# Antibody Fv variants against a Stormageddonvirus tail assembly chaperone

Target, the Stormageddonvirus tail assembly chaperone: MAAKHDPTNHPFEVGMEVLIDDVNRRGRPLTEAVVSKVGRKLVYATMYGRDVGFRLETRAANDNYGHQSIWTPEEVAERERRAYLDRRLATYGLRSEFGGTKFRELPTEVVEELLEVLDRHAERDSD

Starting Fv, with heavy (HC) and light (LC) chains each numbered sequentially: VH: EVQLVESGGGLVQPGGSLRLSCAASGFNIKFSDMSWVRQAPGKGLEWVATISKKGDKTYYLDSVKGRFTISRDSSKNTLYLQMNSLRAEDTAVYYCAPFSKKISRYWGQGTLVTVSS VL: DIQMTQSPSSLSASVGDRVTITCKASQNVEFLLAWYQQKPGKAPKTLIYLASQLATGVPSRFSGSGSGTDFTLTISSLQPEDFATYFCLQSQSYPLTFGQGTKVEIK

The predicted pose of the binder on its target:
Amino acid sequence: MAAKHDPTNHPFEVGMEVLIDDVNRRGRPLTEAVVSKVGRKLVYATMYGRDVGFRLETRAANDNYGHQSIWTPEEVAERERRAYLDRRLATYGLRSEFGGTKFRELPTEVVEELLEVLDRHAERDSD
Amino acid sequence: EVQLVESGGGLVQPGGSLRLSCAASGFNIKFSDMSWVRQAPGKGLEWVATISKKGDKTYYLDSVKGRFTISRDSSKNTLYLQMNSLRAEDTAVYYCAPFSKKISRYWGQGTLVTVSS
Amino acid sequence: DIQMTQSPSSLSASVGDRVTITCKASQNVEFLLAWYQQKPGKAPKTLIYLASQLATGVPSRFSGSGSGTDFTLTISSLQPEDFATYFCLQSQSYPLTFGQGTKVEIK
Repeated sequence: MAAKHDPTNHPFEVGMEVLIDDVNRRGRPLTEAVVSKVGRKLVYATMYGRDVGFRLETRAANDNYGHQSIWTPEEVAERERRAYLDRRLATYGLRSEFGGTKFRELPTEVVEELLEVLDRHAERDSD
Repeated sequence: EVQLVESGGGLVQPGGSLRLSCAASGFNIKFSDMSWVRQAPGKGLEWVATISKKGDKTYYLDSVKGRFTISRDSSKNTLYLQMNSLRAEDTAVYYCAPFSKKISRYWGQGTLVTVSS
Repeated sequence: DIQMTQSPSSLSASVGDRVTITCKASQNVEFLLAWYQQKPGKAPKTLIYLASQLATGVPSRFSGSGSGTDFTLTISSLQPEDFATYFCLQSQSYPLTFGQGTKVEIK
């Protein structure tokens, strides 16, 4: 289930650089774009000389396909940071069970604290 | 189309001053951390300074701290570098670049600063 | 300060070769590592950001991998236009620091 965003509390402003993700392109570069307009329910970014609308609630393109989504560079960087931390936890055998989401819902700060403890313990054992 | 155009370089004597400008178009610089990076002739790249997107924090390479001041004018969509007390080792091509949450995808074409007697 | 060490400092390769350039950080930079290409007399061009994200318009023969302290840029099949110098940059902490560069020459 994709998370919903609050359309009245979003980061987008006209002139802001954004990144467009396309779920149908494996290993794909994110498309670079700039916000051209911000409406009540949609945000628009210019792509190939044309304004493309994205729903603020889902971040998905407002079209019949829904394959593309709009993100800020900050949101992309945070996503990659959390993925990095989760991979480090997995090296200790800590991962979410199939179908469970509780582990992924931990605040990033808690994941950082867990890694600090695990790393200290691993160093002591390797001595 | 995102463009960054640096200007204000030139020949100056040691101890002199220059002000560099970087005019941006195609995006609004108020949403990005903005940096200056330099490259001495035949040498590698060296970070010089960054101003945060809110404008409340500035960071400098130690060797330029106290001599260089990074600033911006959001109404003109322009980044500046005021360089005072210039030295021969400041001779370089100066580039500007945005760092939106530590992601830099664009570079200007650079402006040459030569500090020579 | 975080020191970035690139290897090798230069290399020669033939068109079609697989080329690997490494960048090692003196401290953990997590994934905040970018790769740039620079041709003589030109501004740097961003190839990869966030260690592995290909910038728009960069050919798919370029790829980046790694995290923490060890990072790799790979060119899967070297082309004549890839003759350039390559730099890594860490953006985890100030001062931001570049590797010393790797010059790729086509044999």

All structures and binding effects here were computed, not measured.

## LC E30Q/L54F/T56K

LC E30Q/L54F/T56K was predicted to be tolerated, leaving the starting design as the reference. Neutral LC Q30 gave up a salt bridge with target R81, LC F54 shifted from target P29 to R28, and LC K56 lost a hydrogen bond to target L30. New backbone bonding between LC V58 and target R28 may have helped offset the losses.

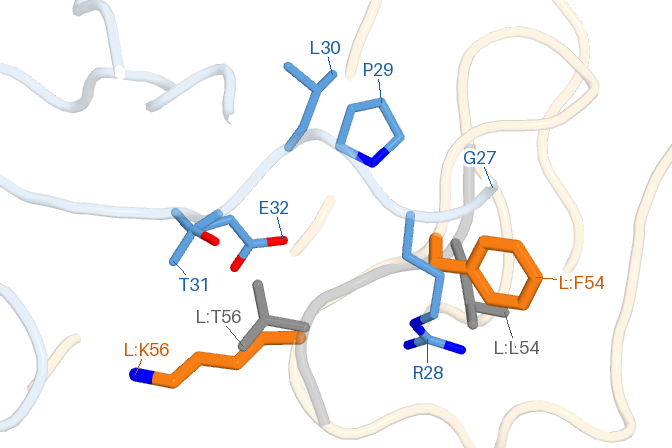
LC T56K/L54F beside target R28, P29, L30 and E32, with old side chains gray, new ones orange and target residues blue. Dashes in these pictures mark polar contacts in a single prediction; a bond that most other predictions lack is treated as absent in the text.

## HC F31R and LC L54Y

HC F31R with LC L54Y was predicted to weaken binding greatly, and the complex could not be modelled reliably. HC F31 had covered target E13, G15 and M16. Arginine might complement the glutamate, but perhaps replaced the ring's packing poorly; the tyrosine could also have contributed.

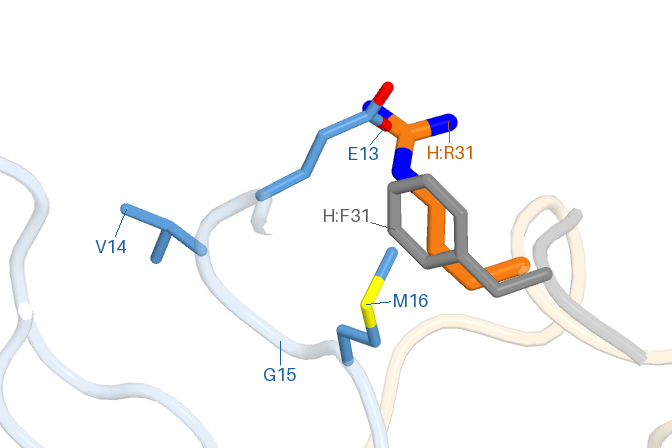
HC F31R near target E13, G15 and M16.

## HC G26V/F31I and LC L54A

HC G26V/F31I plus LC L54A came out far behind in the prediction. No dependable binding mode emerged. Removing the HC F31 ring and trimming LC L54, which had rested on target P29, may have loosened two separate patches at once.

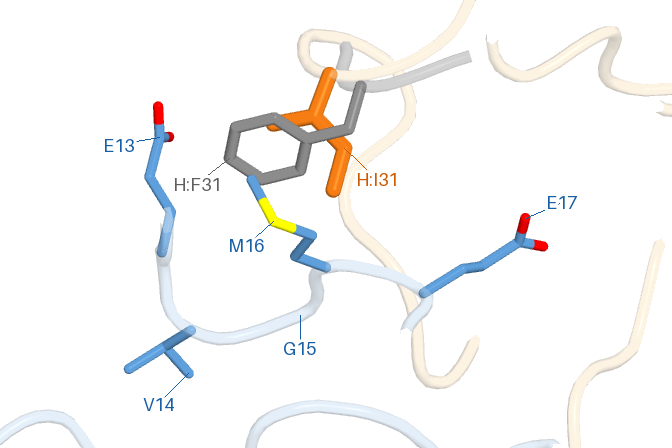
HC F31I alongside target residues E13 to E17.

## HC N28T/K101G

HC N28T/K101G was predicted to strengthen binding and became the reference. HC T28 preserved the backbone hydrogen bond and packing with target G15. In CDR-H3, HC K101 had only leaned against target E74, whereas glycine hydrogen-bonded to it through the backbone. Glycine's flexibility may have permitted that bond, although neither replacement was tested alone.

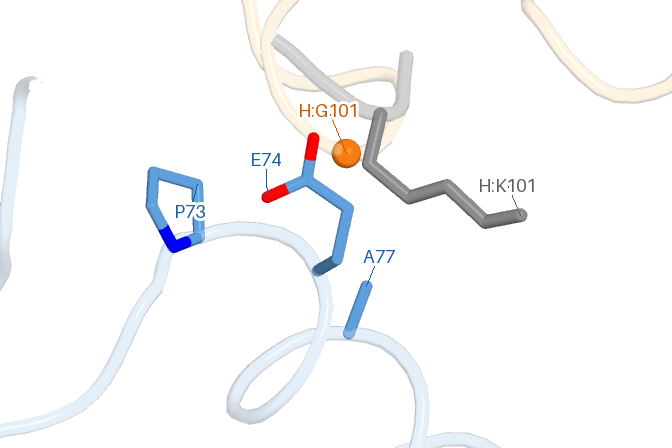
HC K101G beside target P73, E74 and A77.

## HC G26P/F31I

Against the new reference, HC G26P/F31I was expected to hurt. Proline settled against target V34, which glycine had only grazed, and isoleucine kept phenylalanine's partners, target E13, G15 and M16. These contacts did not explain the setback.

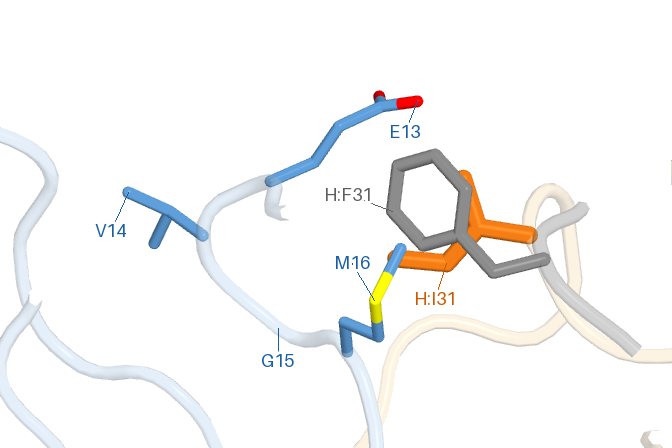
HC F31I with target E13, G15 and M16.

## HC F27S and LC L54R/A55N

HC F27S with LC L54R/A55N was predicted to be highly damaging, and the Fv docked differently. HC position 27 exchanged packing against target E17 for a hydrogen bond to E13. LC R54 left target P29, and LC N55 found no lasting partner. Losing two hydrophobic side chains plausibly destabilized the original arrangement.

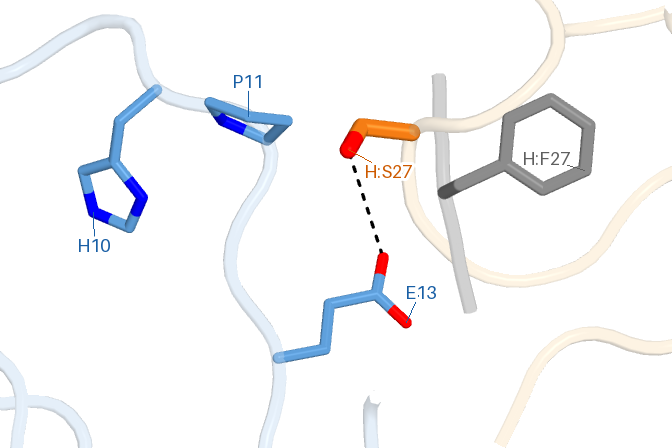
HC F27S near target H10, P11 and E13, with the old binder superimposed on the new pose.

## HC G26R/G101V

HC G26R/G101V came out behind in the prediction. The arginine made no consistent contact, while valine touched target A77 instead of bonding to E74. HC S32 also lost its hydrogen bond to target E17. A branched side chain may have restricted a loop shape available to glycine.

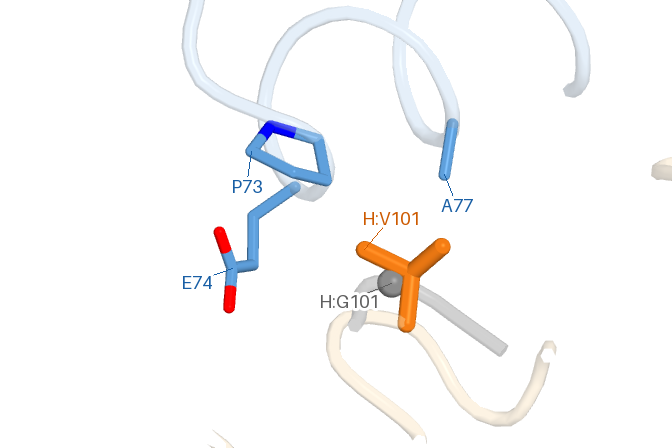
HC G101V next to target P73, E74 and A77.

## HC G26N/R105K and LC E30D

HC G26N/R105K plus LC E30D was expected to hurt badly, and its placement was uncertain. HC R105 had formed salt bridges with target E17 and E32, and LC E30 with target R81. Both charges were conserved, suggesting that arginine's broad guanidinium group or glutamate's reach mattered, unless losing the glycine was responsible.

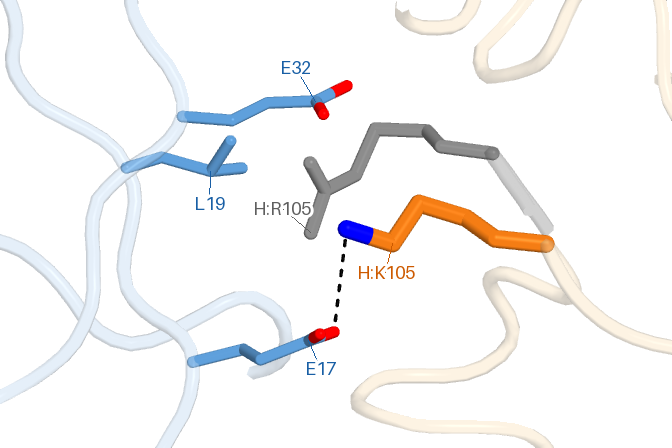
HC R105K with target E17, L19 and E32.

## HC T28K/K102Y and LC Q53K

HC T28K/K102Y with LC Q53K came out about level in the prediction and was not retained. In an altered binding mode, HC K28 bonded to the backbone of target H10 instead of G15, HC Y102 hydrogen-bonded to target R81, and LC K53 formed a salt bridge with target E80. These new polar contacts brought no net advantage.

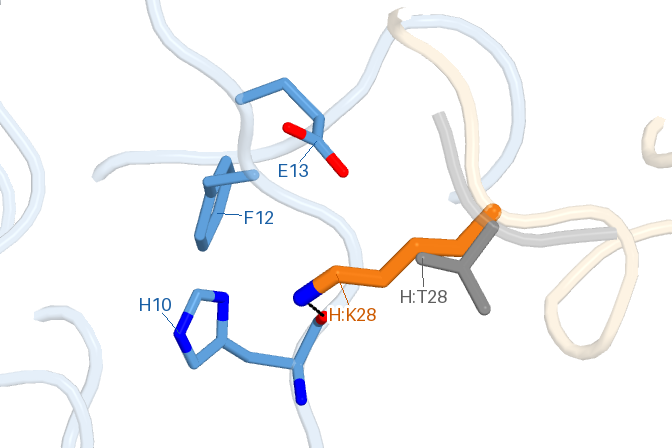
HC T28K near target H10, F12 and E13, with the old binder overlaid on the new pose.

## HC G101L and LC F31T/Y49N

Combining HC G101L with LC F31T/Y49N was predicted to weaken binding. Leucine forfeited the backbone bond to target E74. LC F31 had spanned target E80, R81 and Y84, but the smaller threonine reached only Y84, and LC N49 lost faint contacts with target L19 and L30. Thinner coverage of the target helix was a likely cost.

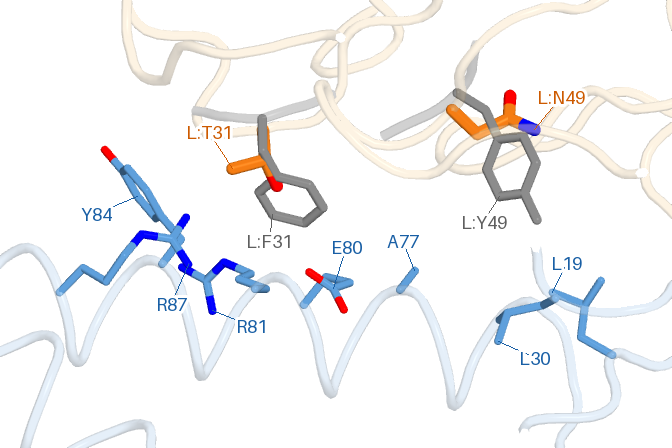
LC F31T/Y49N with target L19, L30, E80, R81 and Y84.

## HC S100W and LC T56I

HC S100W with LC T56I was predicted to be damaging. Tryptophan kept a hydrogen bond to target E17 and added packing, but HC S32 and HC Y106 lost their interactions with that glutamate, possibly through crowding. Isoleucine gained contact with target P29 yet lacked threonine's hydrogen bond to the target L30 backbone.

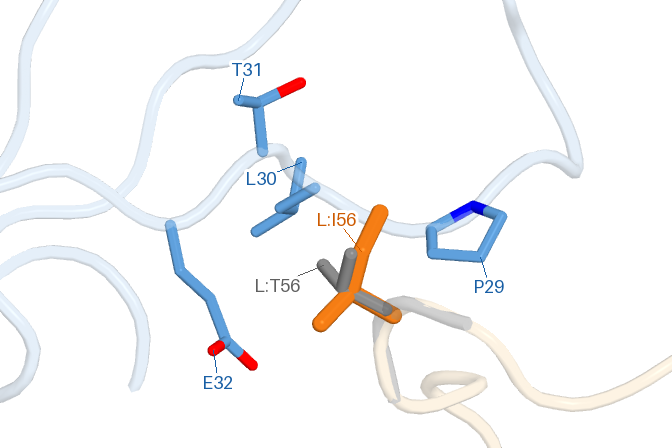
LC T56I beside target P29, L30 and E32.

## HC F31Y/S100M and LC F31Y

In the prediction, HC F31Y/S100M plus LC F31Y came out behind. HC Y31 retained its partners, whereas LC Y31 lost target E80 and R81. Methionine lay against target E17 without serine's hydrogen bond, and the bonds from HC S32 to target E17 and HC G101 to target E74 disappeared. Bulk at HC position 100 may again have disturbed its neighbors.

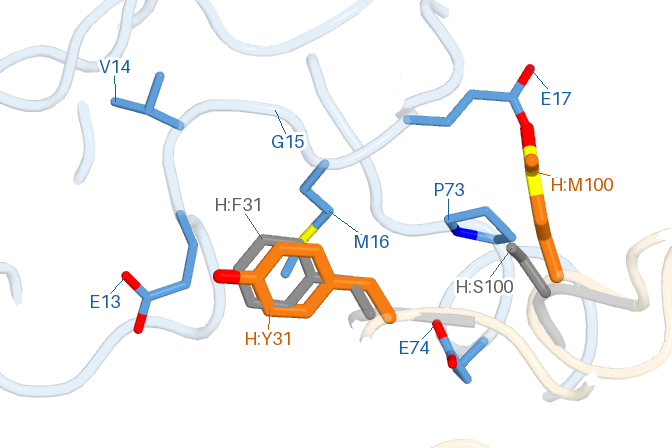
HC F31Y/S100M among target E13, M16, E17, P73 and E74.

## HC G26H/F27M and LC L50G

HC G26H/F27M with LC L50G was predicted to be severely damaging and yielded no trustworthy complex. HC F27 had lain against target E17, and LC L50 against target A77 and E80. Exchanging a rigid ring for flexible methionine while deleting the leucine side chain probably removed support from both chains.

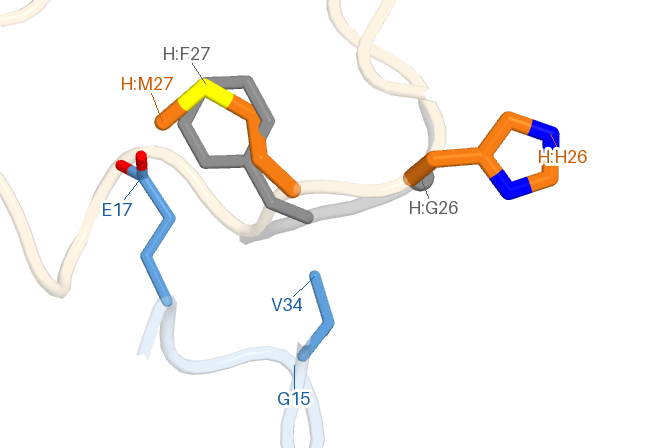
HC F27M/G26H near target G15, E17 and V34, with the variant overlaid on the reference pose.

## LC F31Y/L54F

LC F31Y/L54F was predicted to be tolerated, so the reference stood. This time tyrosine kept its packing with target E80, R81 and Y84 and added a hydrogen bond to the A77 backbone. LC F54 again moved from target P29 to R28. Loss of the bond between HC Y106 and target E32 may have cancelled any gain.

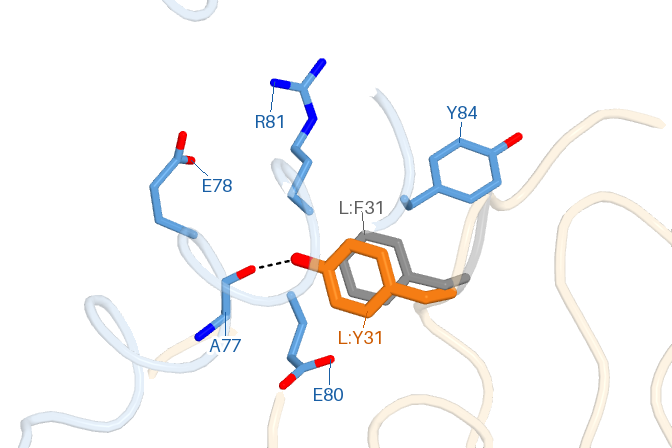
LC F31Y alongside target A77, E80, R81 and Y84.

## HC I29L/S104T and LC Q53L

HC I29L/S104T with LC Q53L came out ahead in the prediction and was carried forward as the reference. LC Q53 had merely brushed target L30, while leucine packed against target E80, presumably along its aliphatic portion. Neither HC position engaged the target steadily before or after, though both replacements could have reshaped their loops. HC P98 gained contact with target E17, while HC S100 and HC G101 lost their hydrogen bonds to the target. No single replacement could be credited.

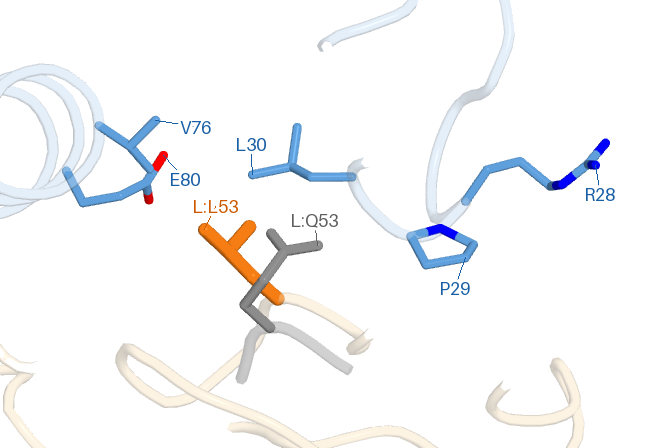
LC Q53L with target L30, V76 and E80.

## HC S100H/R105S and LC L54M

HC S100H/R105S plus LC L54M was predicted to weaken binding sharply, leaving no convincing docking geometry. HC R105 had paired with target E17 and rested on L19 and E32. Serine offered neither its charge nor its reach, a plausible cause, although histidine near target P73 or methionine near target P29 may have contributed.

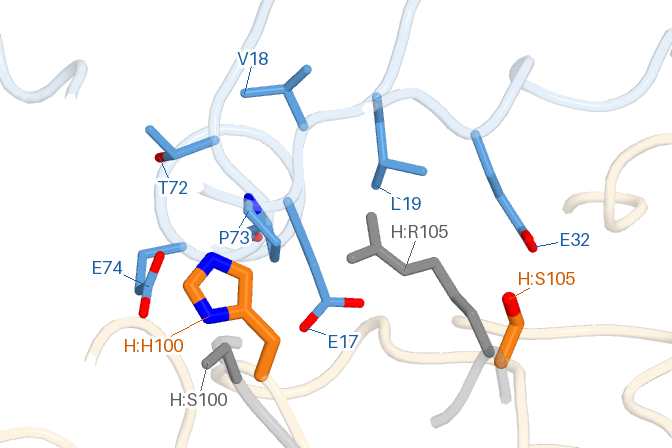
HC R105S/S100H near target E17, L19, E32 and P73, with the variant superimposed on the reference pose.

## HC I103Y and LC L50F

HC I103Y with LC L50F was expected to make little difference and was not kept. Phenylalanine covered target V76, A77 and E80 just as leucine had, while tyrosine only skimmed target P73, where isoleucine had packed. HC S100 regained its bond to target E17, but HC P98 lost contact there.

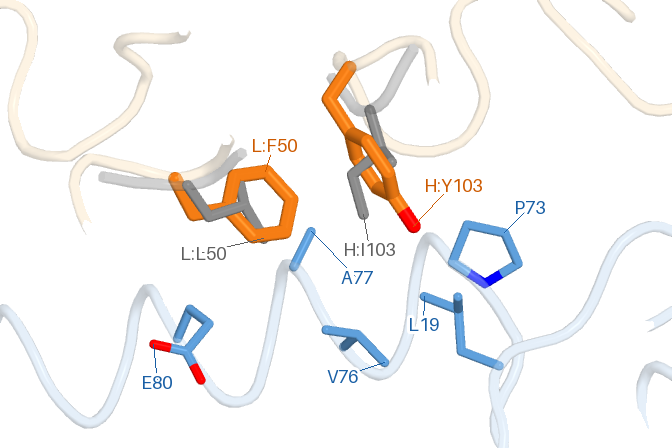
LC L50F and HC I103Y beside target P73, V76, A77 and E80.

## The final design

The best design combined HC N28T/I29L/K101G/S104T with LC Q53L. It came out far ahead of the start in the prediction, with moderate confidence in the modelled interface.

Final sequences: VH: EVQLVESGGGLVQPGGSLRLSCAASGFTLKFSDMSWVRQAPGKGLEWVATISKKGDKTYYLDSVKGRFTISRDSSKNTLYLQMNSLRAEDTAVYYCAPFSGKITRYWGQGTLVTVSS VL: DIQMTQSPSSLSASVGDRVTITCKASQNVEFLLAWYQQKPGKAPKTLIYLASLLATGVPSRFSGSGSGTDFTLTISSLQPEDFATYFCLQSQSYPLTFGQGTKVEIK

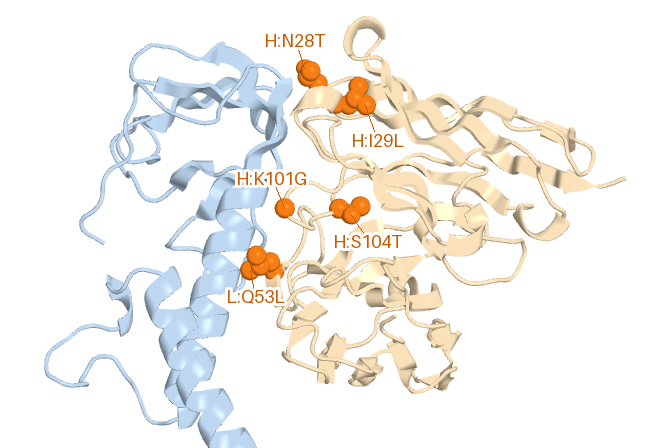
The final complex, with the target pale blue, the binder pale orange and side chains differing from the start as orange spheres.

## What the predictions favored

At target E17 and E32, the predictions favored arginine at HC 105, supported by hydrogen bonds from HC S32 and HC Y106. Phenylalanines at HC 27 and 31 covered the adjoining target surface, and HC K53 paired with target E74. Small residues suited HC 100 and 101, even without their hydrogen bonds.

Along the target helix from V76 to Y84, the preferred contacts were largely nonpolar: an aromatic ring at LC 31, leucine or phenylalanine at LC 50, and leucine at LC 53. The salt bridge from LC E30 appeared dispensable.

The predictions argued against replacing HC G26, F27, F31 or R105, enlarging HC S100 or G101, shrinking LC F31, L50 or L54, and disrupting the bond from HC S32 to target E17. Because every variant combined replacements, these preferences remained inferences.